# Nanobody substitutions against a tRNA(adenine(34)) deaminase

The target is tRNA(adenine(34)) deaminase from a Gammaproteobacteria bacterium: MNNDFYMEKCIKLAKLGMSLGEVPVGAAIIIDNKIISESYSSSIMLNDPTAHAEIIAIRNASKAVNNYRILNSFLYTTLEPCIMCLGAISEARIKKIIYGAKSEDNIELSDKILILKKHFKLDHIPEIIGGIREDECSALLKGFFSKKR

The starting binder is a nanobody, numbered sequentially along its chain: QVQLVESGGGSVQAGGSLRLSCAASGYTSRIVAMGWFRQAPGKEREGVAALIRGADSTYYADSVKGRFTVSLDNAKNTVYLQMNSLKPEDTALYYCAAKRLLDGILLDPDYYRYWGQGTQVTVSA

Backbone model:
Amino acid sequence: MNNDFYMEKCIKLAKLGMSLGEVPVGAAIIIDNKIISESYSSSIMLNDPTAHAEIIAIRNASKAVNNYRILNSFLYTTLEPCIMCLGAISEARIKKIIYGAKSEDNIELSDKILILKKHFKLDHIPEIIGGIREDECSALLKGFFSKKR
Amino acid sequence: QVQLVESGGGSVQAGGSLRLSCAASGYTSRIVAMGWFRQAPGKEREGVAALIRGADSTYYADSVKGRFTVSLDNAKNTVYLQMNSLKPEDTALYYCAAKRLLDGILLDPDYYRYWGQGTQVTVSA
Repeated sequence: MNNDFYMEKCIKLAKLGMSLGEVPVGAAIIIDNKIISESYSSSIMLNDPTAHAEIIAIRNASKAVNNYRILNSFLYTTLEPCIMCLGAISEARIKKIIYGAKSEDNIELSDKILILKKHFKLDHIPEIIGGIREDECSALLKGFFSKKR
Repeated sequence: QVQLVESGGGSVQAGGSLRLSCAASGYTSRIVAMGWFRQAPGKEREGVAALIRGADSTYYADSVKGRFTVSLDNAKNTVYLQMNSLKPEDTALYYCAAKRLLDGILLDPDYYRYWGQGTQVTVSA
């Protein structure tokens, strides 16, 4: 398992997006140890509130595999996925989420997913690994938002 | 507003090597990916190799993987294609292309906005 290698790619993508004025979140989708898609947050550039790094990565990977379900796939992202992205991850049948920085709430992602399963009938539950390169991922976000003050 | 100029094409014998260059000029700061495409007579244009700037990510068509290497010199805004172990079926007009969004498939020509004029590569038996 090469989680550090793939998270490094996502960090570089986050930095690329930041240099273009975007929130520094990068994402990649891997199948069989091969990168299928890579993306960064593009909501500002595209005027699209759904253009999160994860959503773009899923859309690109779906095109690459010619299927809206991306079976046996790992999603790497520098930031814990939000509720919108969790829905998309479930629809795409992503097998595993690997993320860097946690959201600033006190709720574990696994608990958020269980709430969604119970109350929103989320019928696909990914495996979860968090905290990969966490300090580095968190520092990008903190640095970005400190400049916005 | 982006101009792409290829060079380095030519004729070689099977098993030989060539290095293609593509110099980018104009508003290049927004280019996020660059790629090499080729078109043989009577065939559709196909993706050969592509890279994402800054992320050190490269993509290759199965037919060239292990033989071709794409690279970027950011200081010169120049992307290269090193072609080794050339085969007659590699004979084609080779194009450089660039894009400003990471949408779609990096080896699909339909997702690229800026194109060079092409450089001919001919590989003889």

Every structure and binding outcome described here is a computational prediction, not a measurement.

## Isoleucine 52 to methionine, aspartate 56 to glutamate, serine 57 to aspartate

The first design changes isoleucine 52 to methionine, aspartate 56 to glutamate and serine 57 to aspartate in the binder's CDR2 loop, and computed binding drops steeply. Originally, Ile52 packs against the target's Glu38, Ser57 hydrogen-bonds to it, and Asp56 makes a salt bridge to the target's Lys12 and a backbone hydrogen bond with Lys9. The variant cannot be placed reliably on the target. Repulsion between Asp57 and Glu38 is plausible, but the substitutions are not tested separately.

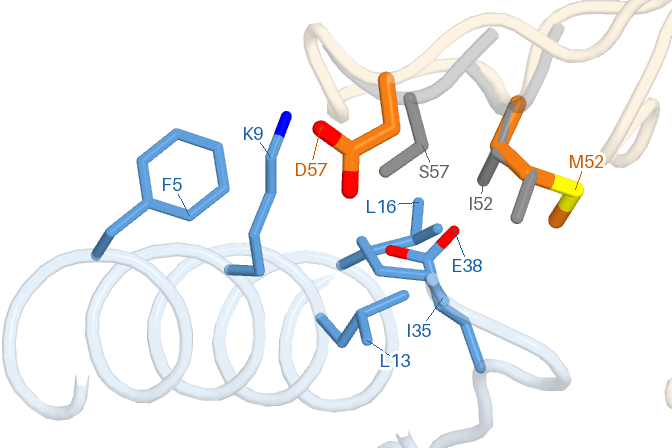
Isoleucine 52 to methionine and serine 57 to aspartate, overlaid on the earlier pose near the target's Lys9, Leu13 and Glu38, with old side chains gray, new ones orange and target residues blue. Dashes in these pictures mark polar contacts in a single prediction; only those that persist from model to model count as bonds in the text.

## Leucine 102 to alanine

Changing leucine 102 to alanine in CDR3 makes the modelled interaction much weaker. Leu102 rests against the target's Tyr40, on a strand, and makes a backbone hydrogen bond with Asn60, on a helix. With alanine, no dependable binding arrangement emerges, which suggests that leucine's hydrophobic bulk anchors the loop.

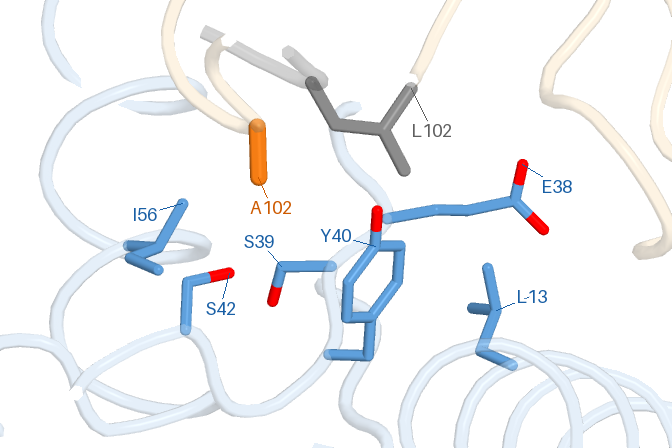
Leucine 102 to alanine, with the target's Glu38, Ser39 and Tyr40.

## Valine 32 to isoleucine, alanine 55 to leucine, tyrosine 59 to arginine

With valine 32 to isoleucine, alanine 55 to leucine and tyrosine 59 to arginine, predicted affinity falls sharply. Beforehand, Val32 in CDR1 grazes the target's Leu20 and Tyr40. In CDR2, Ala55 contacts the target's Lys9 and Leu13, and Tyr59 hydrogen-bonds to Glu38. Arginine could in principle pair with that glutamate, but the variant's position is too uncertain to interpret, and no single substitution can be blamed.

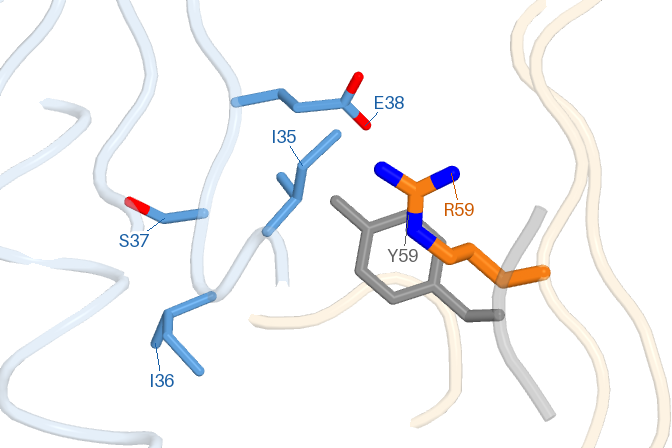
Tyrosine 59 to arginine, beside the target strand from Ile35 to Glu38.

## Leucine 102 to proline

A design with leucine 102 to proline scores below the starting nanobody. Proline still packs against the target's Tyr40 and reaches Met45 and Leu46, but the backbone hydrogen bond with Asn60 disappears. The binder's Tyr111 gains a hydrogen bond to the target's Lys63, while Ala55 loses its contact with Leu13, Asp56 with Lys9, and Ile105 with Ala64. Proline's rigid ring, which has no backbone NH, may reshape the loop and shift the whole binder.

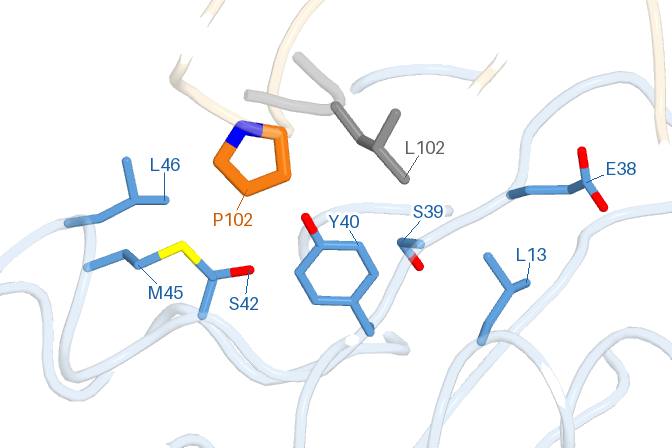
Leucine 102 to proline, with the target's Tyr40, Met45 and Leu46.

## Alanine 55 to valine

Predicted affinity rises when CDR2 takes alanine 55 to valine. Alanine touches the target's Leu13 and makes a backbone hydrogen bond with Lys9. Valine lacks that bond but packs against both Lys12 and Leu13. Its branched side chain probably covers more of this helix, where leucine and the carbon stem of lysine offer a nonpolar surface. This becomes the best design so far, and Val55 is carried forward.

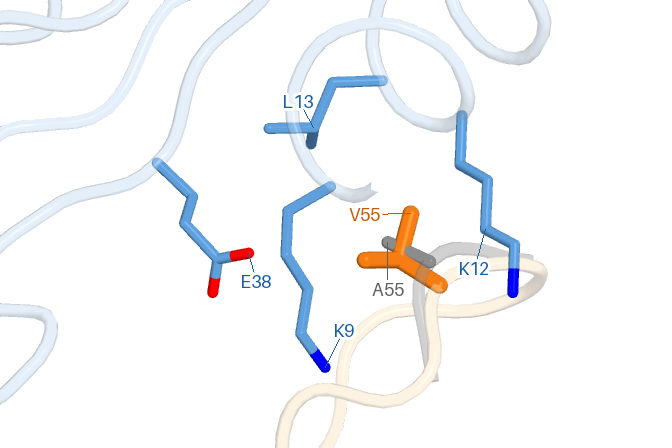
Alanine 55 to valine, with the target's Lys9, Lys12 and Leu13.

## Tyrosine 59 to glutamate

The design with tyrosine 59 to glutamate is expected to be a far weaker binder than the best design so far. The tyrosine's hydrogen bond to the target's Glu38 is lost, and the replacement makes no lasting contact. A charged glutamate cannot donate that bond and is likely to be repelled by Glu38.

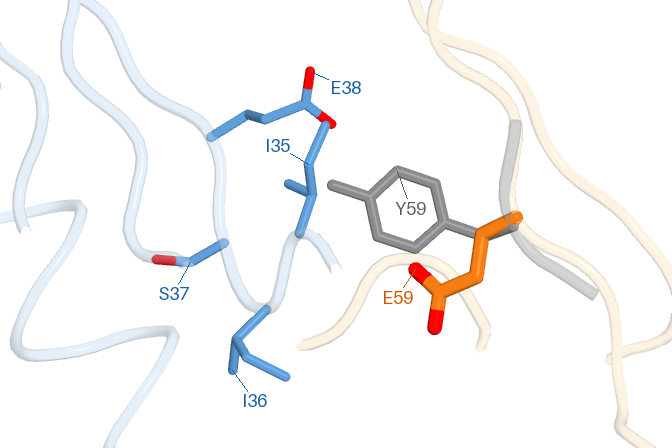
Tyrosine 59 to glutamate, near the target's Ile35, Ser37 and Glu38.

## Aspartate 103 to glutamate

Computed binding goes down with aspartate 103 to glutamate in CDR3. Aspartate only skims the target's Asn60, and the longer glutamate skims Asn60 and Lys63 without forming a salt bridge. These faint contacts do not explain the decline.

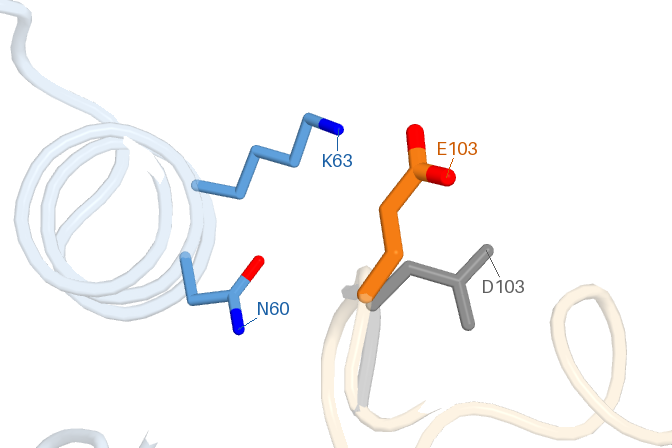
Aspartate 103 to glutamate, with the target's Asn60 and Lys63.

## Arginine 100 to asparagine, isoleucine 105 to leucine, tyrosine 111 to serine

Combining arginine 100 to asparagine, isoleucine 105 to leucine and tyrosine 111 to serine in CDR3 strengthens the modelled interaction. Leu105 keeps isoleucine's packing against the target's Lys63 and Ala64 and extends it to Asn60. Arg100 lightly touches the target's Tyr40 and Met45, whereas Asn100 touches only Tyr40, and Ser111 gives up tyrosine's faint contact with Lys63. The binder's Leu102 now also packs against the target's Ser39.

Trimming two large peripheral side chains may let the loop settle closer, or leucine may fit the helix better; the contributions cannot be separated. All three substitutions enter the best design so far.

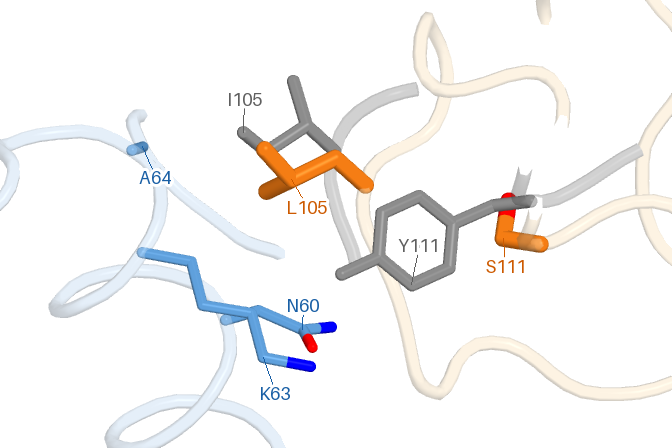
Isoleucine 105 to leucine and tyrosine 111 to serine, with the target's Asn60, Lys63 and Ala64.

## Glycine 104 to leucine

Substituting glycine 104 to leucine lowers predicted affinity substantially. Glycine makes a backbone hydrogen bond with the target's Asn60, whereas leucine merely brushes Asn60 and Lys63. The binder's Leu102 also loses its packing against the target's Ser39. Glycine's small size and backbone freedom probably let CDR3 approach the helix closely.

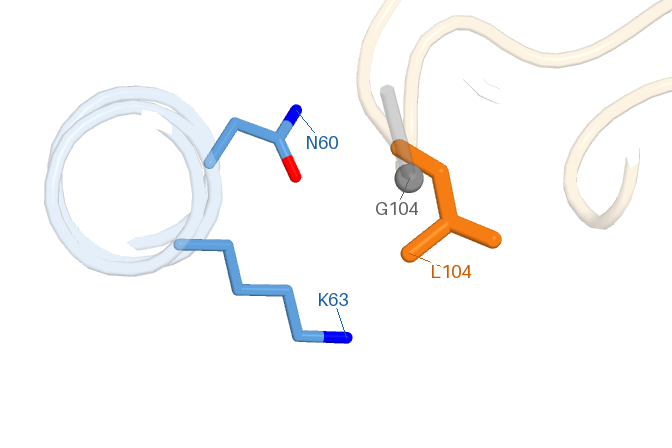
Glycine 104 to leucine, with the target's Asn60 and Lys63.

## Arginine 53 to tyrosine

Computed binding is essentially unchanged by arginine 53 to tyrosine in CDR2. Both side chains make only glancing contact with the target's Leu16, so the position appears too peripheral for this change of charge and shape to matter. Arg53 stays.

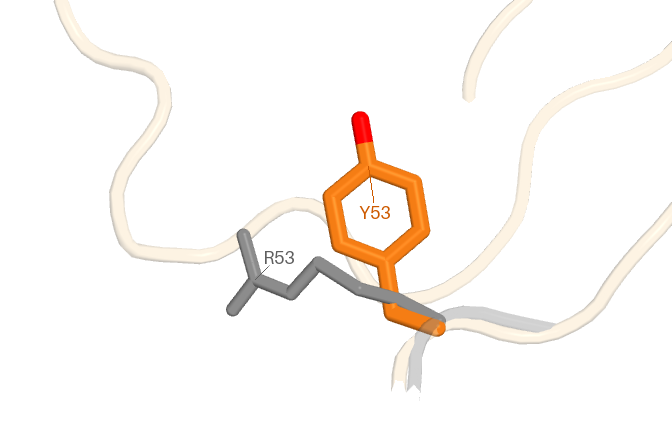
Arginine 53 to tyrosine, with no target residue near enough to be drawn.

## Arginine 53 to tyrosine, serine 57 to glutamate, aspartate 103 to glutamate

Together, arginine 53 to tyrosine, serine 57 to glutamate and aspartate 103 to glutamate score far below the best design so far. In that design, Ser57 hydrogen-bonds to the target's Lys9 and Glu38, while Arg53 grazes Leu16 and Asp103 grazes Ile56 and Asn60. The variant has no trustworthy placement. Tyr53 alone is neutral, so suspicion falls on the glutamates: Glu57 would bring negative charge close to the target's Glu38, and Glu103 lowers computed binding in an earlier design.

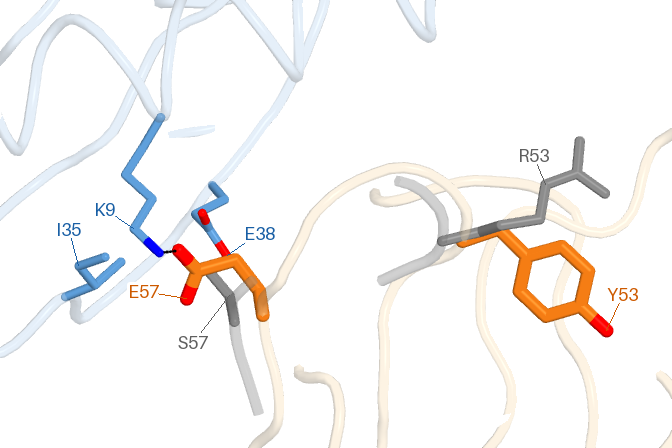
Serine 57 to glutamate and arginine 53 to tyrosine, with the target's Lys9, Ile35 and Glu38.

## Leucine 102 to methionine

The modelled interaction gets weaker with leucine 102 to methionine. Methionine preserves the packing against the target's Tyr40 and the backbone hydrogen bond with Asn60, but loses Ser39. Taken with alanine and proline, this suggests that the site favors leucine's size and branched shape over hydrophobicity alone.

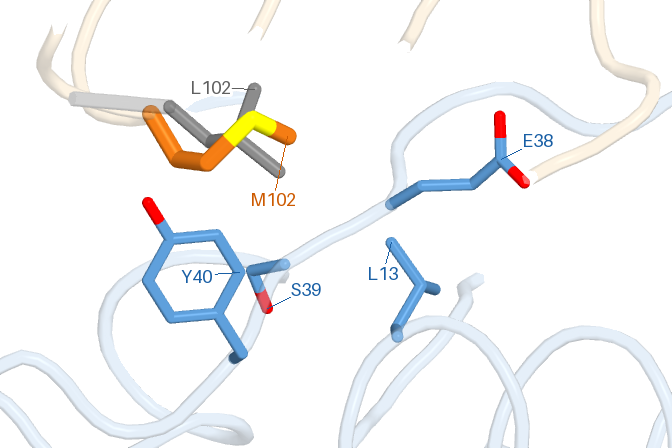
Leucine 102 to methionine, with the target's Ser39 and Tyr40.

## Valine 55 to tyrosine, asparagine 100 to leucine, aspartate 103 to tyrosine

When valine 55 to tyrosine joins asparagine 100 to leucine and aspartate 103 to tyrosine, computed binding goes down by a large margin. Tyr55 keeps valine's contacts with the target's Lys12 and Leu13 and adds packing and a hydrogen bond at Glu38. Tyr103 packs against the target's Leu46, Ile56 and Arg59, where aspartate makes little contact, and Leu100 loses asparagine's light touch on Tyr40.

Elsewhere, the binder's Val32 parts from the target's Leu16 and Tyr40, and Ile52 from Glu38. The larger side chains may gain their contacts by displacing established ones, although none is tested alone.

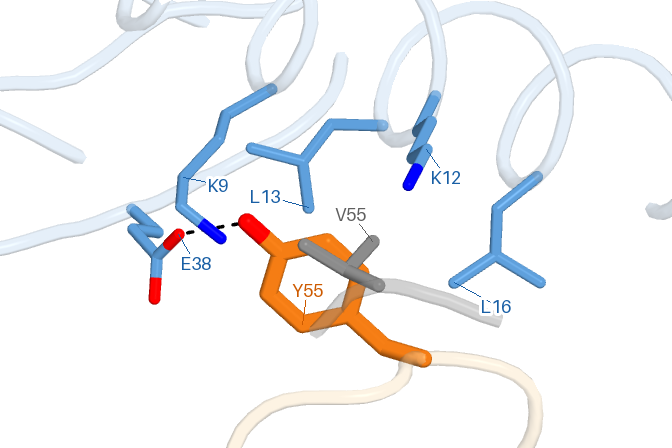
Valine 55 to tyrosine, with the target's Lys12, Leu13 and Glu38.

## Leucine 101 to asparagine

With leucine 101 to asparagine in CDR3, the nanobody is expected to be a stronger binder. Leucine packs against the target's Met45 and Leu46, and asparagine against Leu46 alone, so the local contacts do not account for the gain. In this design the binder's Asp103 forms a salt bridge with the target's Arg59, which may reflect a small adjustment of the loop. Asn101 is retained in the best design so far.

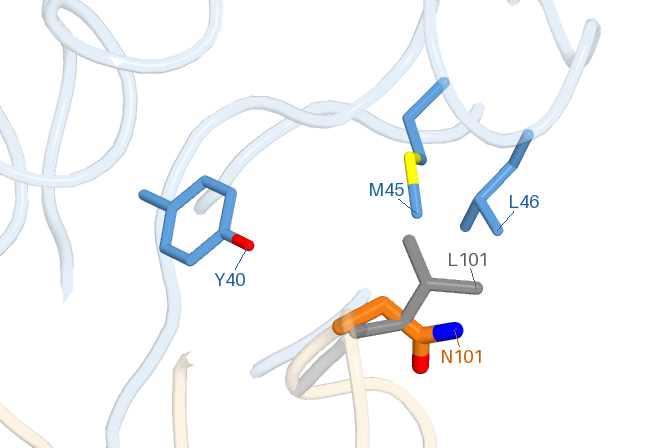
Leucine 101 to asparagine, with the target's Tyr40, Met45 and Leu46.

## Glycine 54 to tryptophan

Predicted affinity holds steady with glycine 54 to tryptophan in CDR2. Glycine hardly reaches the target's Lys12, while tryptophan packs against Leu16 on the same helix. There is apparently room for a large ring, but the added hydrophobic contact brings no net computed benefit, and Gly54 is kept.

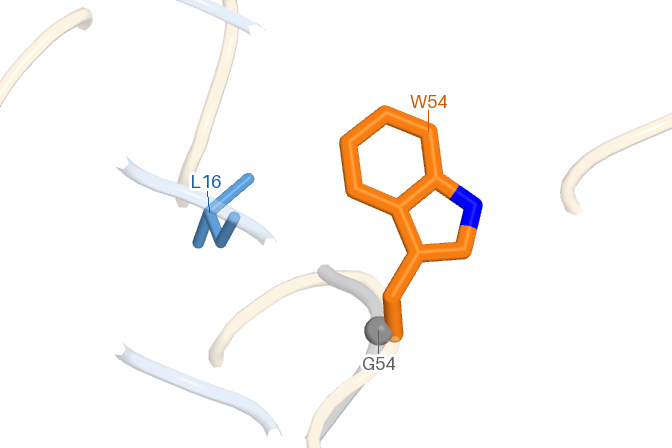
Glycine 54 to tryptophan, with the target's Leu16.

## Leucine 105 to proline

The design carrying leucine 105 to proline scores level with the best design so far. Leucine lies against the target's Asn60, Lys63 and Ala64, and proline against only Lys63. Either the extra packing contributes little or a stiffer loop offsets its loss. Leu105 remains.

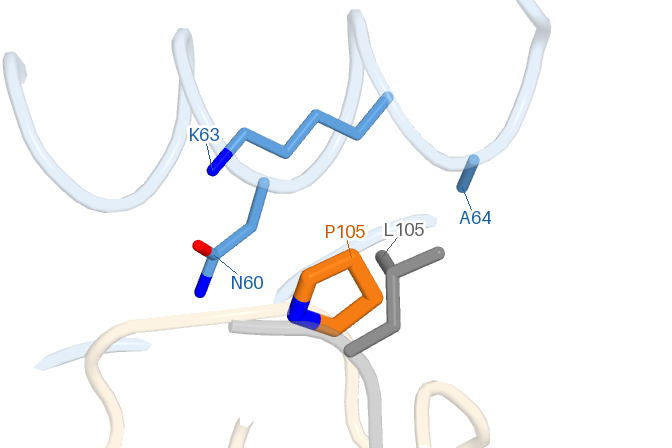
Leucine 105 to proline, with the target's Asn60, Lys63 and Ala64.

## Tyrosine 59 to phenylalanine

Predicted affinity falls with tyrosine 59 to phenylalanine, which removes only the hydroxyl group. The hydrogen bond to the target's Glu38 disappears, leaving the ring in loose contact with Ile35 and Glu38. This points to the hydroxyl as a real contributor in the model. The loss is milder than with glutamate, perhaps because phenylalanine keeps the ring and adds no negative charge.

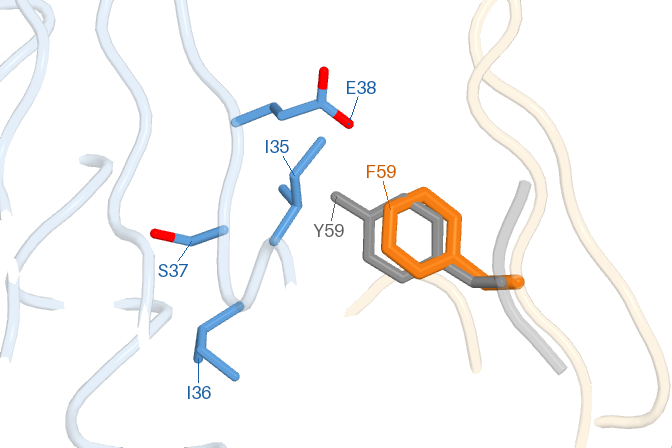
Tyrosine 59 to phenylalanine, with the target's Ile35 and Glu38.

## Aspartate 103 to glutamate, with asparagine at 101

In this background, aspartate 103 to glutamate leaves the modelled interaction about as strong as before. Aspartate's salt bridge with the target's Arg59 gives way to glutamate packing against Leu46, possibly an even trade. The same substitution lowers computed binding earlier, so its effect seems to depend on the surrounding loop. Asp103 is kept.

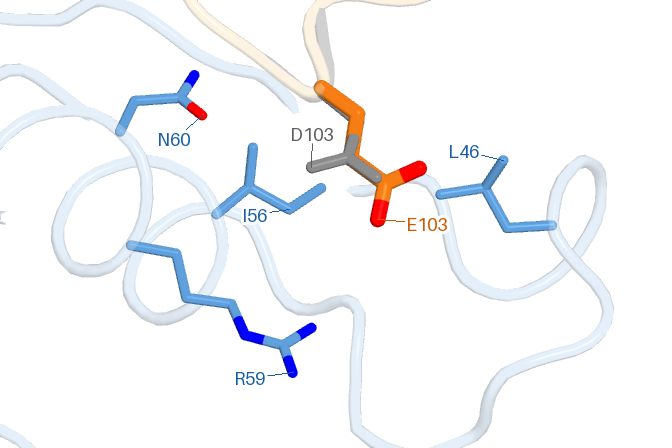
Aspartate 103 to glutamate, with the target's Leu46, Ile56, Arg59 and Asn60.

## The resulting design

The best design overall carries alanine 55 to valine, arginine 100 to asparagine, leucine 101 to asparagine, isoleucine 105 to leucine and tyrosine 111 to serine. It is expected to be a much stronger binder than the starting nanobody, and its interface is predicted with confidence.

Its sequence is: QVQLVESGGGSVQAGGSLRLSCAASGYTSRIVAMGWFRQAPGKEREGVAALIRGVDSTYYADSVKGRFTVSLDNAKNTVYLQMNSLKPEDTALYYCAAKNNLDGLLLDPDSYRYWGQGTQVTVSA

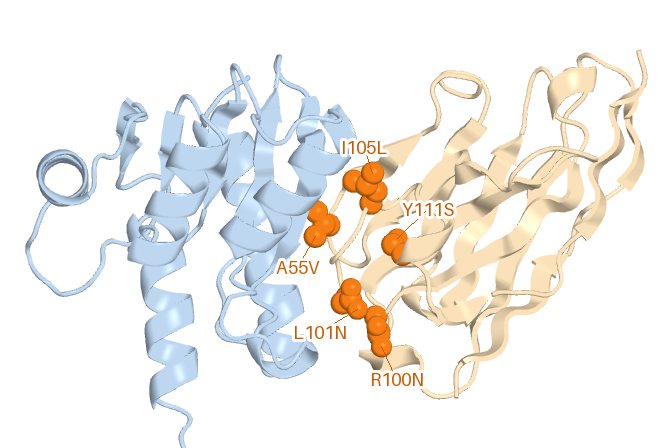
The whole final complex, with the target pale blue, the binder pale orange and the side chains that differ from the start as orange spheres.

## What the predictions favor

In CDR3, the predictions favor leucine at binder position 102, against the target's Ser39 and Tyr40, and glycine at 104, with both making backbone hydrogen bonds with Asn60. Alanine, proline or methionine at 102, and leucine at 104, all lower computed binding. Asparagine is preferred to leucine at 101, beside the target's Leu46. Aspartate at 103 pairs with the target's Arg59, and glutamate offers no advantage. Position 105 accepts leucine or proline against the target's Lys63, while Asn100 and Ser111 are supported only in combination with Leu105.

In CDR2, the predictions favor hydrogen-bond donors facing the target's Glu38, supplied by the binder's Ser57 and Tyr59, with Ile52 packed alongside. Acidic residues are best avoided at 59 and probably at 57, where they appear only in combinations. Valine at 55 suits the target's Lys12 and Leu13, and the binder's Asp56 pairs with Lys12. In CDR1, Arg30 and Val32 cover the target's Leu20, Leu16 and Tyr40, though neither is varied alone.

Added bulk is not favored for its own sake. Aromatic residues at binder positions 53 and 54 give no predicted gain, and the design with tyrosines at 55 and 103 loses existing packing along with much of its predicted affinity.